# Nanobody variants against a bacterial PTS EIIB domain

The target was a bacterial PTS EIIB type-2 domain-containing protein.

Target sequence: MSEKIKIVTACGVGMGSSLILKMMIEDILKELGISAIVEHSDIGSVKATGADILVVQTFHKEKVEGDAKVVVAIDDFFNKEKLKEKIVNALDELRKFGNKGEV

Starting nanobody, numbered sequentially along the chain: QWQLVESGGGLVQAGGSLRLSCTASGFTHPIFMTAWYRQTAGNEREWVAFISFDGEIMYAKSVKGRFTISRDNAKNTVYLQMNSLKPEDTAVYYCATITRPAEIRADYHWGQGTPVTVSS

Predicted structure:
């Protein structure tokens, strides 16, 4: 058990939107019974985080596409069910690559 | 008790302008984000714009360049300036906020909505 899945949120300028995404994802993981590391970062520092899944706004997705194994785009911060769907899909994508941290 | 009160909706001709207001009161926790949504009958609410506590602003593609979100902290009010209105902008407009009451929990709050009708 040397690895946990690491999810990093990064959004535009400042910390506000990345913190909100972090809180949403933590709530989602709790509902799903999944253990993962969730951190927020500024968009310019995401590569250094070593994220397995990177969650950003659509505007930023192309800029960071290669900075994590899976990149998720989300713009509707009040649609928790849509984000949950995207997180589940991202976890499934990680399994296809022989991924760490299955529950 | 918290309140979110939208105002400024009404009837306007295509090409016209309206300014919506969302005034917050009675919140016991900081507001992290305020957003505008809109909804037509039989459809899901559609995101329009947001402004975060640190001033980050984003717009849906359909309104970018025509709508402007802004905030007046002294009045606890967020505005949506809607210019170059089209009949497609006809909807009930909702103000919504995200607060963080403590630790790792987000609370979501919705206003009652203000109707906007854009006639052709």
């Amino acid at each position: 058990m040397s690895e946990k899945i690491k999810i990093v949120t990064a959004c535009g300028v400042g910390m506000g939107s990345s913190l909100i995404l972090k809180m949403m994802i933590e709530d989602i993981l709790k509902e799903l019974g999944i253990s993962a590391i969730v951190e927020h970062s500024d968009i310019g520092s995401v590569k250094a985080t070593g994220a397995d899944i990177l969650v950003v706004q659509t505007f930023h997705k192309e800029k960071v596409e290669g900075d994590a194994k899976v990149v998720v785009a989300i713009d509707d911060f009040f649609n928790k069910e849509k984000l949950k769907e995207k997180i589940v899909n991202a976890l499934d994508e990680l399994r296809k690559f022989g991924n760490k941290g299955e529950v | 008790q918290w309140q979110l009160v939208e105002s400024g909706g009404g009837l306007v001709q295509a090409g016209g302008s309206l300014r919506l207001s969302c005034t917050a009161s009675g919140f016991t926790h900081p507001i992290f984000m305020t957003a505008w949504y809109r909804q037509t009958a039989g459809n899901e609410r559609e995101w329009v714009a947001f402004i975060s506590f640190d001033g980050e602003i984003m717009y849906a593609k359909s309104v970018k360049g025509r709508f402007t979100i802004s905030r007046d902290n002294a009045k606890n009010t967020v505005y949506l300036q809607m210019n170059s209105l089209k009949p497609e902008d006809t909807a009930v407009y909702y103000c919504a906020t995200i607060t963080r009451p403590a630790e790792i929990r987000a609370d979501y709050h919705w206003g009652q909505g203000t109707p906007v009708t854009v006639s052709s």

All structures and binding effects described here came from computation, not from measurement.

## The CDR1 and CDR2 face

The first mutant combined Met33Asp in CDR1 with Phe53Ser in CDR2 and was a poorer predicted binder than the start, which remained the parent sequence. Met33 had rested against target Ser17, Ile20 and Phe77, while Phe53 only grazed target Gly16. The mutant could not be placed reliably on the target. A charge beside nonpolar side chains is a plausible cost, although the two edits were not separated.

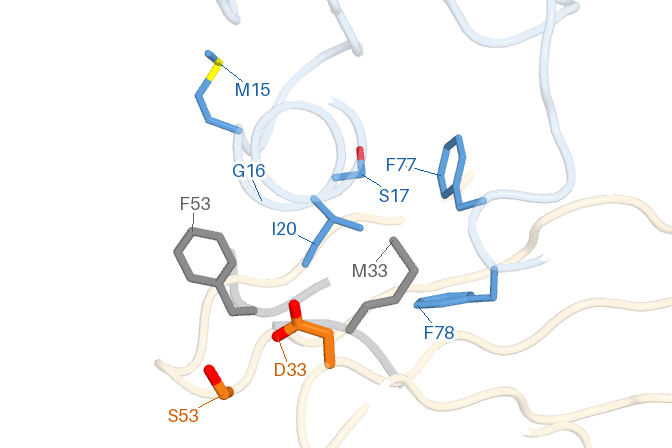
Met33Asp and Phe53Ser near target Gly16, Ser17, Ile20 and Phe77, with old side chains gray, new ones orange and target residues blue. The close-ups each come from a single predicted structure, whose polar contacts are dashed; the text follows the consensus of the predictions, so the two can differ.

Phe50Pro in CDR2, together with Arg100Lys in CDR3, gave a predicted loss. In the parent sequence, Phe50 lay against target Phe77 and Arg100 against target Met23; the mutant's binding geometry was uncertain. Proline removes the aromatic ring and can distort a strand, making it a likelier culprit than the conservative lysine edit.

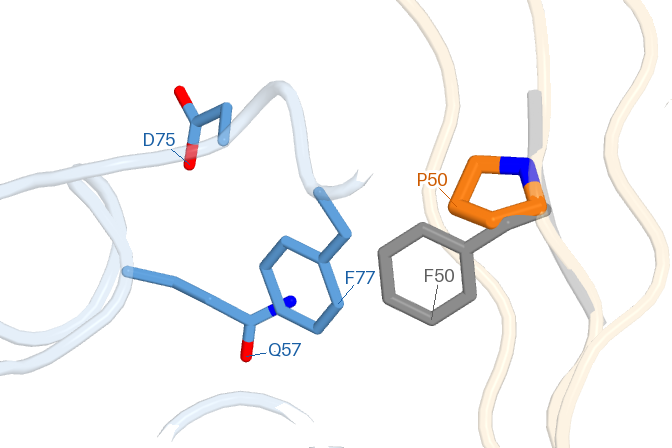
Phe50Pro overlaid on the parent pose, beside target Gln57, Asp75 and Phe77.

The single CDR2 edit Asp54Gly was inferior by the score. Asp54 had touched target Gly14 and hydrogen-bonded to the backbone of target Met15 and Gly16, where a loop enters a helix. Exposed backbone amides at a helix start suit a carboxylate. No dependable pose emerged, but glycine has no side chain to make such bonds, which probably explains the loss.

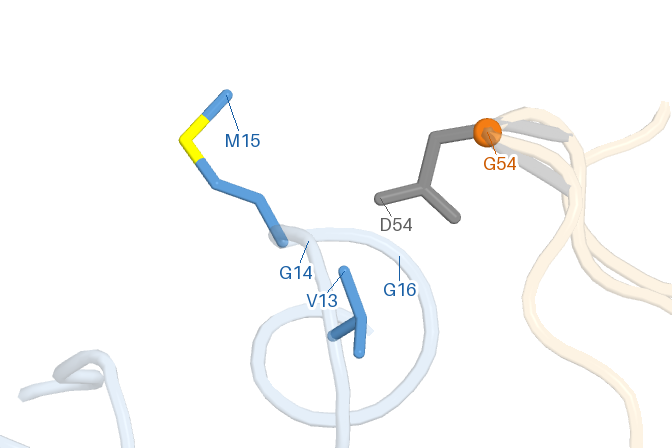
Asp54Gly superimposed on the parent pose, with target Gly14, Met15 and Gly16.

With Met33Ile and the CDR3 edit Thr97Arg, the nanobody was expected to be a weaker binder. Met33 had spanned target Ser17, Ile20 and Phe77, whereas Thr97 scarcely reached target Phe78. The new contacts could not be assigned with confidence. Branched isoleucine may lack methionine's reach, or the large, charged arginine may have fitted badly.

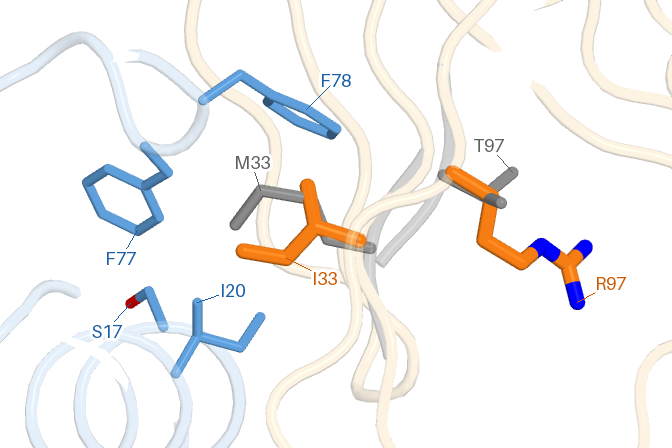
Met33Ile and Thr97Arg laid onto the parent pose, among target Ser17, Ile20, Phe77 and Phe78.

Phe50Tyr came out about level by the score and was not kept. The ring still met target Phe77, and its added hydroxyl formed a hydrogen bond to target Gln57. That bond may only have repaid the cost of taking the hydroxyl out of water.

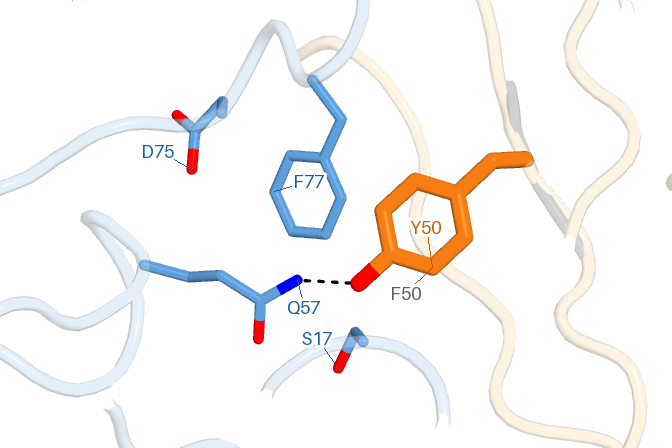
Phe50Tyr with target Ser17, Gln57, Asp75 and Phe77.

Pairing Met33Ile with Ile104Tyr in CDR3 produced a predicted loss. Ile104 had only brushed target Met23 and Asp27, in contrast to the close packing of Met33 on target Ile20 and Phe77. This mutant also lacked a trustworthy pose. Both mutants containing Ile33 had now lost ground, casting suspicion on that edit without isolating it.

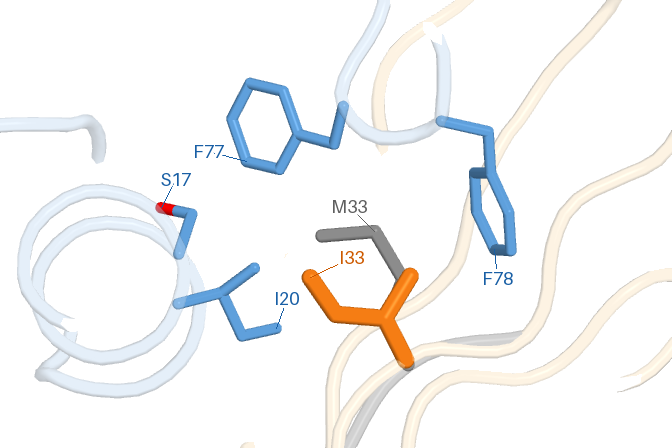
Met33Ile placed on the parent pose, near target Ser17, Ile20, Phe77 and Phe78.

## Along the target helix

Phe32Leu, in CDR1, was superior by the score and became the parent sequence. Phe32 had contacted target Ile20, while leucine reached both Ile20 and Met23, a helical turn apart. The smaller aliphatic side chain apparently fitted this nonpolar stretch better than a flat ring. Because the edit came alone, the predicted gain could be assigned to it.

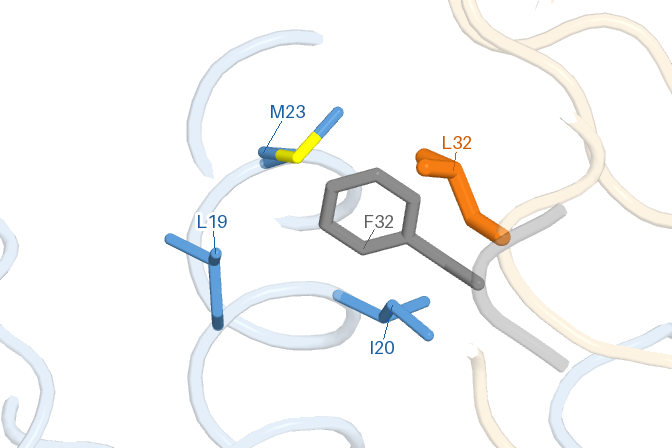
Phe32Leu beside target Leu19, Ile20 and Met23.

Leu32Ile with Arg100Gln left predicted binding essentially unchanged, and the parent sequence stood. Ile32 kept the contacts with target Ile20 and Met23. Gln100 also lay against Met23 but lacked the salt bridge that Arg100 had made to target Asp27. Elsewhere, the backbone of binder Ala106 lost its hydrogen bond to Asp27, while binder Phe53, Met58 and Ile98 gained packing. The salt bridge therefore seemed either dispensable or offset by these shifts.

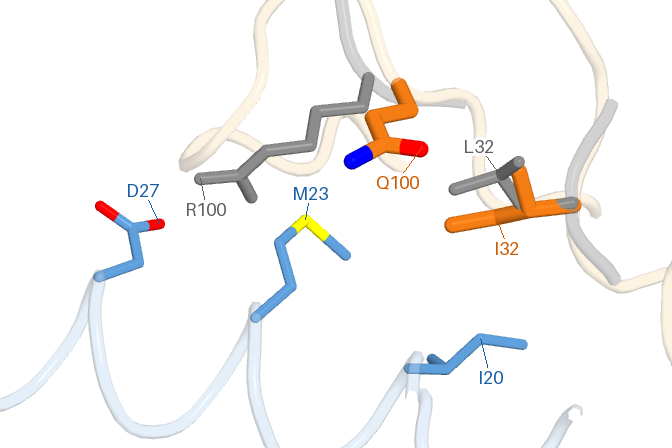
Leu32Ile and Arg100Gln with target Ile20, Met23 and Asp27.

The mutant carrying Ser52Thr in CDR2 and Ile104Tyr was a better predicted binder, and both edits were carried forward. Threonine kept serine's hydroxyl and its contact with target Gly16, and added packing on target Ser17. Where Ile104 had hardly touched the helix, tyrosine lay against target Glu26 and Lys30, whose long side chains can support a ring. Some contacts elsewhere lapsed, including that of binder Leu32 with target Met23. Either edit could have supplied the gain, but Tyr104's presence here further implicated Met33Ile in their earlier joint loss.

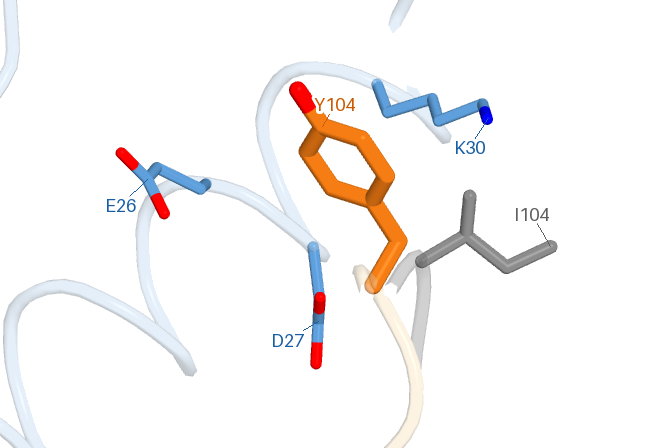
Ile104Tyr alongside target Glu26, Asp27 and Lys30.

## Around target Phe78

Thr97Ala made no appreciable difference to the score and was not adopted. Both threonine and alanine had only glancing contact with target Phe78, suggesting that the threonine side chain added little to the interface.

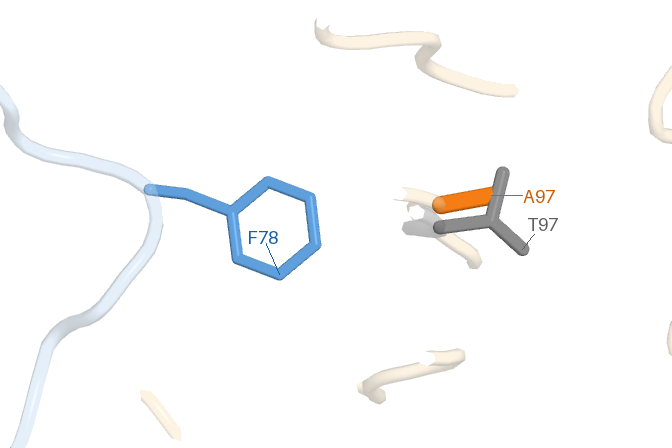
Thr97Ala next to target Phe78.

Ala35Trp in CDR1 and Arg105Tyr in CDR3 together caused a large predicted loss. Binder position 105 stayed at the fringe of target Asp27, and Trp35 touched target Phe78 as alanine had. However, the binder's framework Tyr37 lost its hydrogen bond and packing with target Asp76, and binder Ile98 exchanged target Phe78 for Ile20. The bulky indole probably crowded the space around Phe78, and new contacts along the target helix did not make up for it.

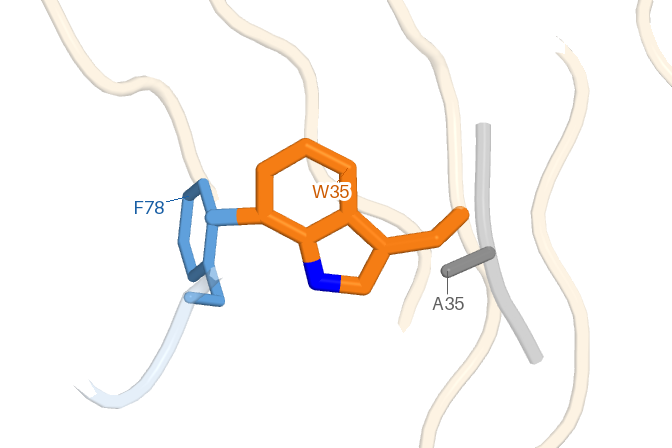
Ala35Trp against target Phe78.

A mutant with Leu32Met and the CDR3 edit Tyr108Gln scored about the same as the parent sequence, which was retained. Met32 touched target Met23 as well as Ile20. Gln108 preserved tyrosine's packing on target Phe78 and added a hydrogen bond to its backbone, and binder Ile98 picked up target Ile20. The extra contacts brought no evident net benefit.

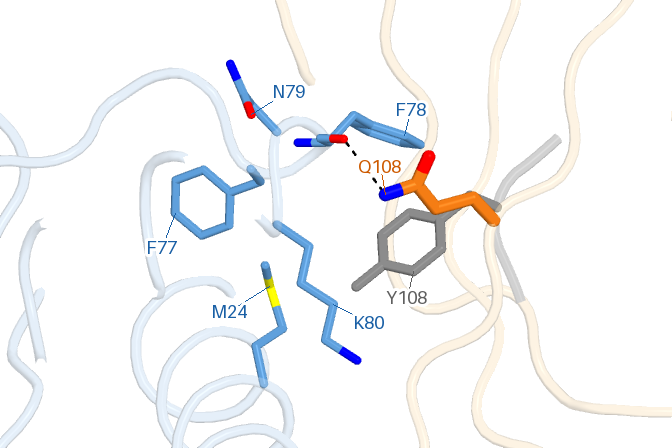
Tyr108Gln near target Met24, Phe77, Phe78 and Asn79.

## The CDR2 and CDR3 contacts

After the CDR2 edits Phe50Asp and Glu56Tyr, the nanobody was expected to be a much weaker binder. Phe50 had covered target Ser17 and Phe77, whereas Asp50 merely skimmed target Asp75, a like charge. Glu56 had touched target Cys11 and hydrogen-bonded to both the backbone and side chain of Ser17. Tyr56 gave up those bonds, instead packing on target Val13 and Ser17 and bonding to Gln57. Losing aromatic packing and a polar anchor at once could account for the size of the drop.

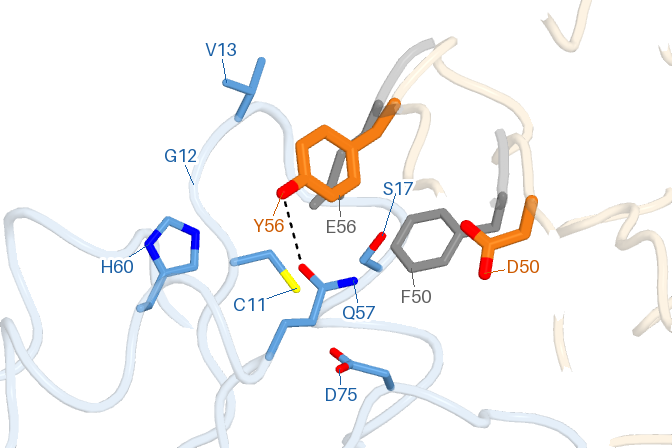
Glu56Tyr and Phe50Asp among target Cys11, Val13, Ser17, Gln57 and Asp75.

Thr52Val plus Arg100Leu was inferior by the score. Valine, similar to threonine in shape but without the hydroxyl, stayed on target Gly16 and lost Ser17. Leu100 maintained the contact with target Met23, but binder Tyr104 came away from target Glu26 and Lys30. Either edit could have been responsible, as each removed a polar group.

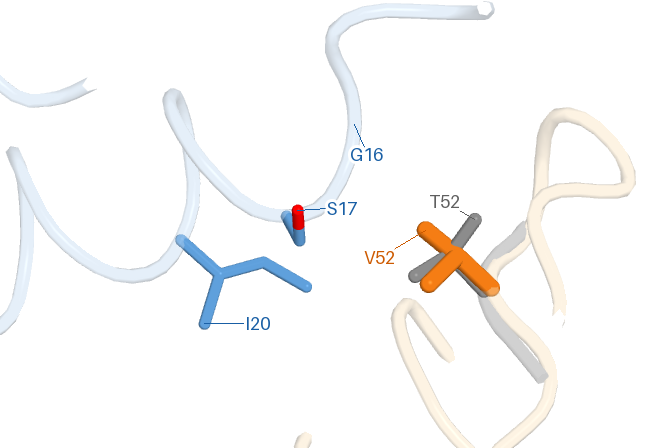
Thr52Val with target Gly16, Ser17 and Ile20.

Combining Thr52Ala with Arg100Leu likewise gave a poorer predicted binder, so the parent sequence was unchanged. Ala52 kept only target Gly16, and Leu100 again met target Met23. Binder Tyr104 lost target Glu26, although binder Arg105 gained a salt bridge to target Asp27. This mutant and the previous one shared both Leu100 and the missing hydroxyl at position 52, leaving the cause unresolved.

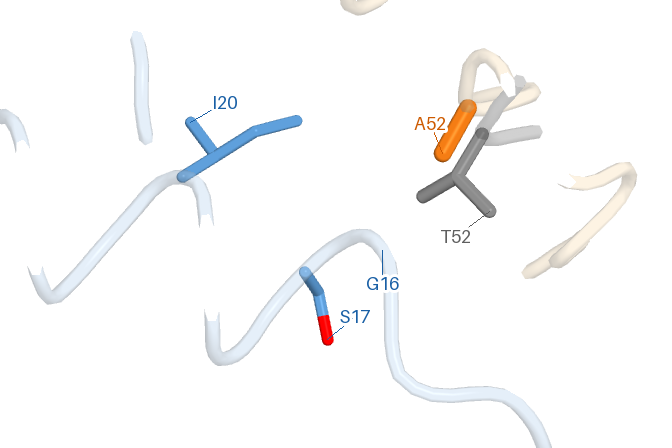
Thr52Ala beside target Gly16, Ser17 and Ile20.

Asp54Glu with Glu56Leu was far inferior by the score. Asp54 had hydrogen-bonded to the backbone of target Met15 and Gly16, and Glu56 to target Ser17. The mutant had no reliably modelled arrangement on the target. Lengthening one acidic side chain and replacing the other with a hydrocarbon probably disrupted the bonding at the start of the helix.

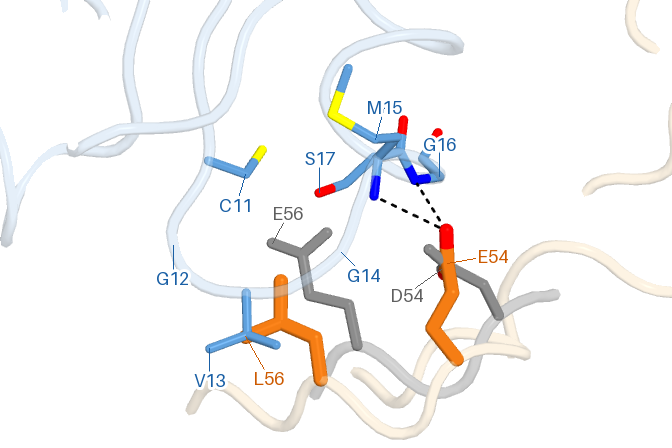
Glu56Leu and Asp54Glu by the target segment from Cys11 to Ser17.

Met58Gln in CDR2 and Tyr108Phe yielded a predicted gain, and both were kept. Met58 had lain against target Gln57 and Phe59; the more polar glutamine retained only Gln57. Phe108 held on to target Phe78 and also reached Met24, while binder Glu56 gained contact with target Gly14. Removing the hydroxyl may have let the ring settle between two nonpolar side chains, but neither edit was tested alone.

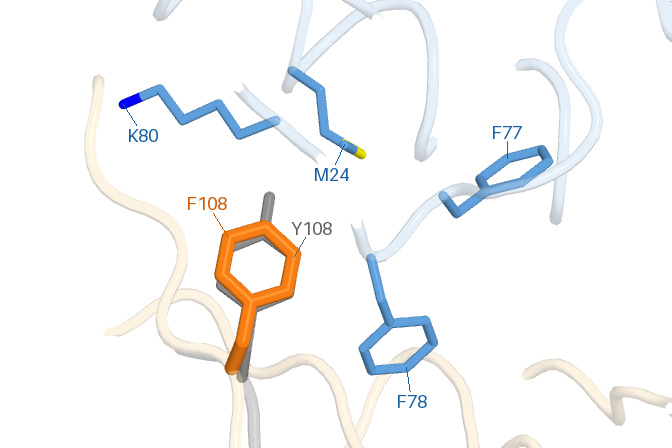
Tyr108Phe with target Met24, Phe77, Phe78 and Lys80.

## The whole interface

The best design carried Phe32Leu, Ser52Thr, Met58Gln, Ile104Tyr and Tyr108Phe. It was expected to be a far stronger binder than the start, and its interface was modelled with confidence.

Final sequence: QWQLVESGGGLVQAGGSLRLSCTASGFTHPILMTAWYRQTAGNEREWVAFITFDGEIQYAKSVKGRFTISRDNAKNTVYLQMNSLKPEDTAVYYCATITRPAEYRADFHWGQGTPVTVSS

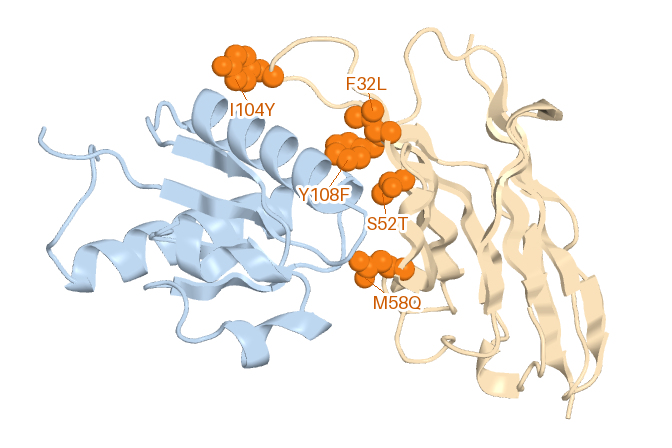
The final complex, with the target pale blue, the binder pale orange and side chains that differ from the start as orange spheres.

The predictions favor a largely nonpolar surface around target Phe77 and Phe78. Binder Met33 and Phe50 covered Phe77, while Met33, Ala35, Tyr37, Ala96, Ile98, Phe108 and Trp110 surrounded Phe78, with Tyr37 also bonding to target Asp76. The preferred pattern is methionine at binder position 33, a small residue at 35 and an aromatic ring at 50. Phenylalanine at 108 was favored jointly with glutamine at 58.

At the start of the target helix, the predictions favor binder Asp54 and Glu56 as hydrogen-bond acceptors, with threonine at 52 nearby. Farther along, they favor a medium-sized, nonaromatic hydrophobic residue at binder position 32 against target Ile20, and Tyr104, which arrived with Thr52, against target Glu26 and Lys30. Binder position 100 accepted arginine or glutamine over target Met23.

The predictions argue against removing the CDR2 carboxylates and, on the evidence of paired edits, against bulk at 35, aspartate or isoleucine at 33, proline or aspartate at 50, and nonpolar replacements at both 52 and 100. An added hydrogen bond or salt bridge did not by itself ensure a predicted gain.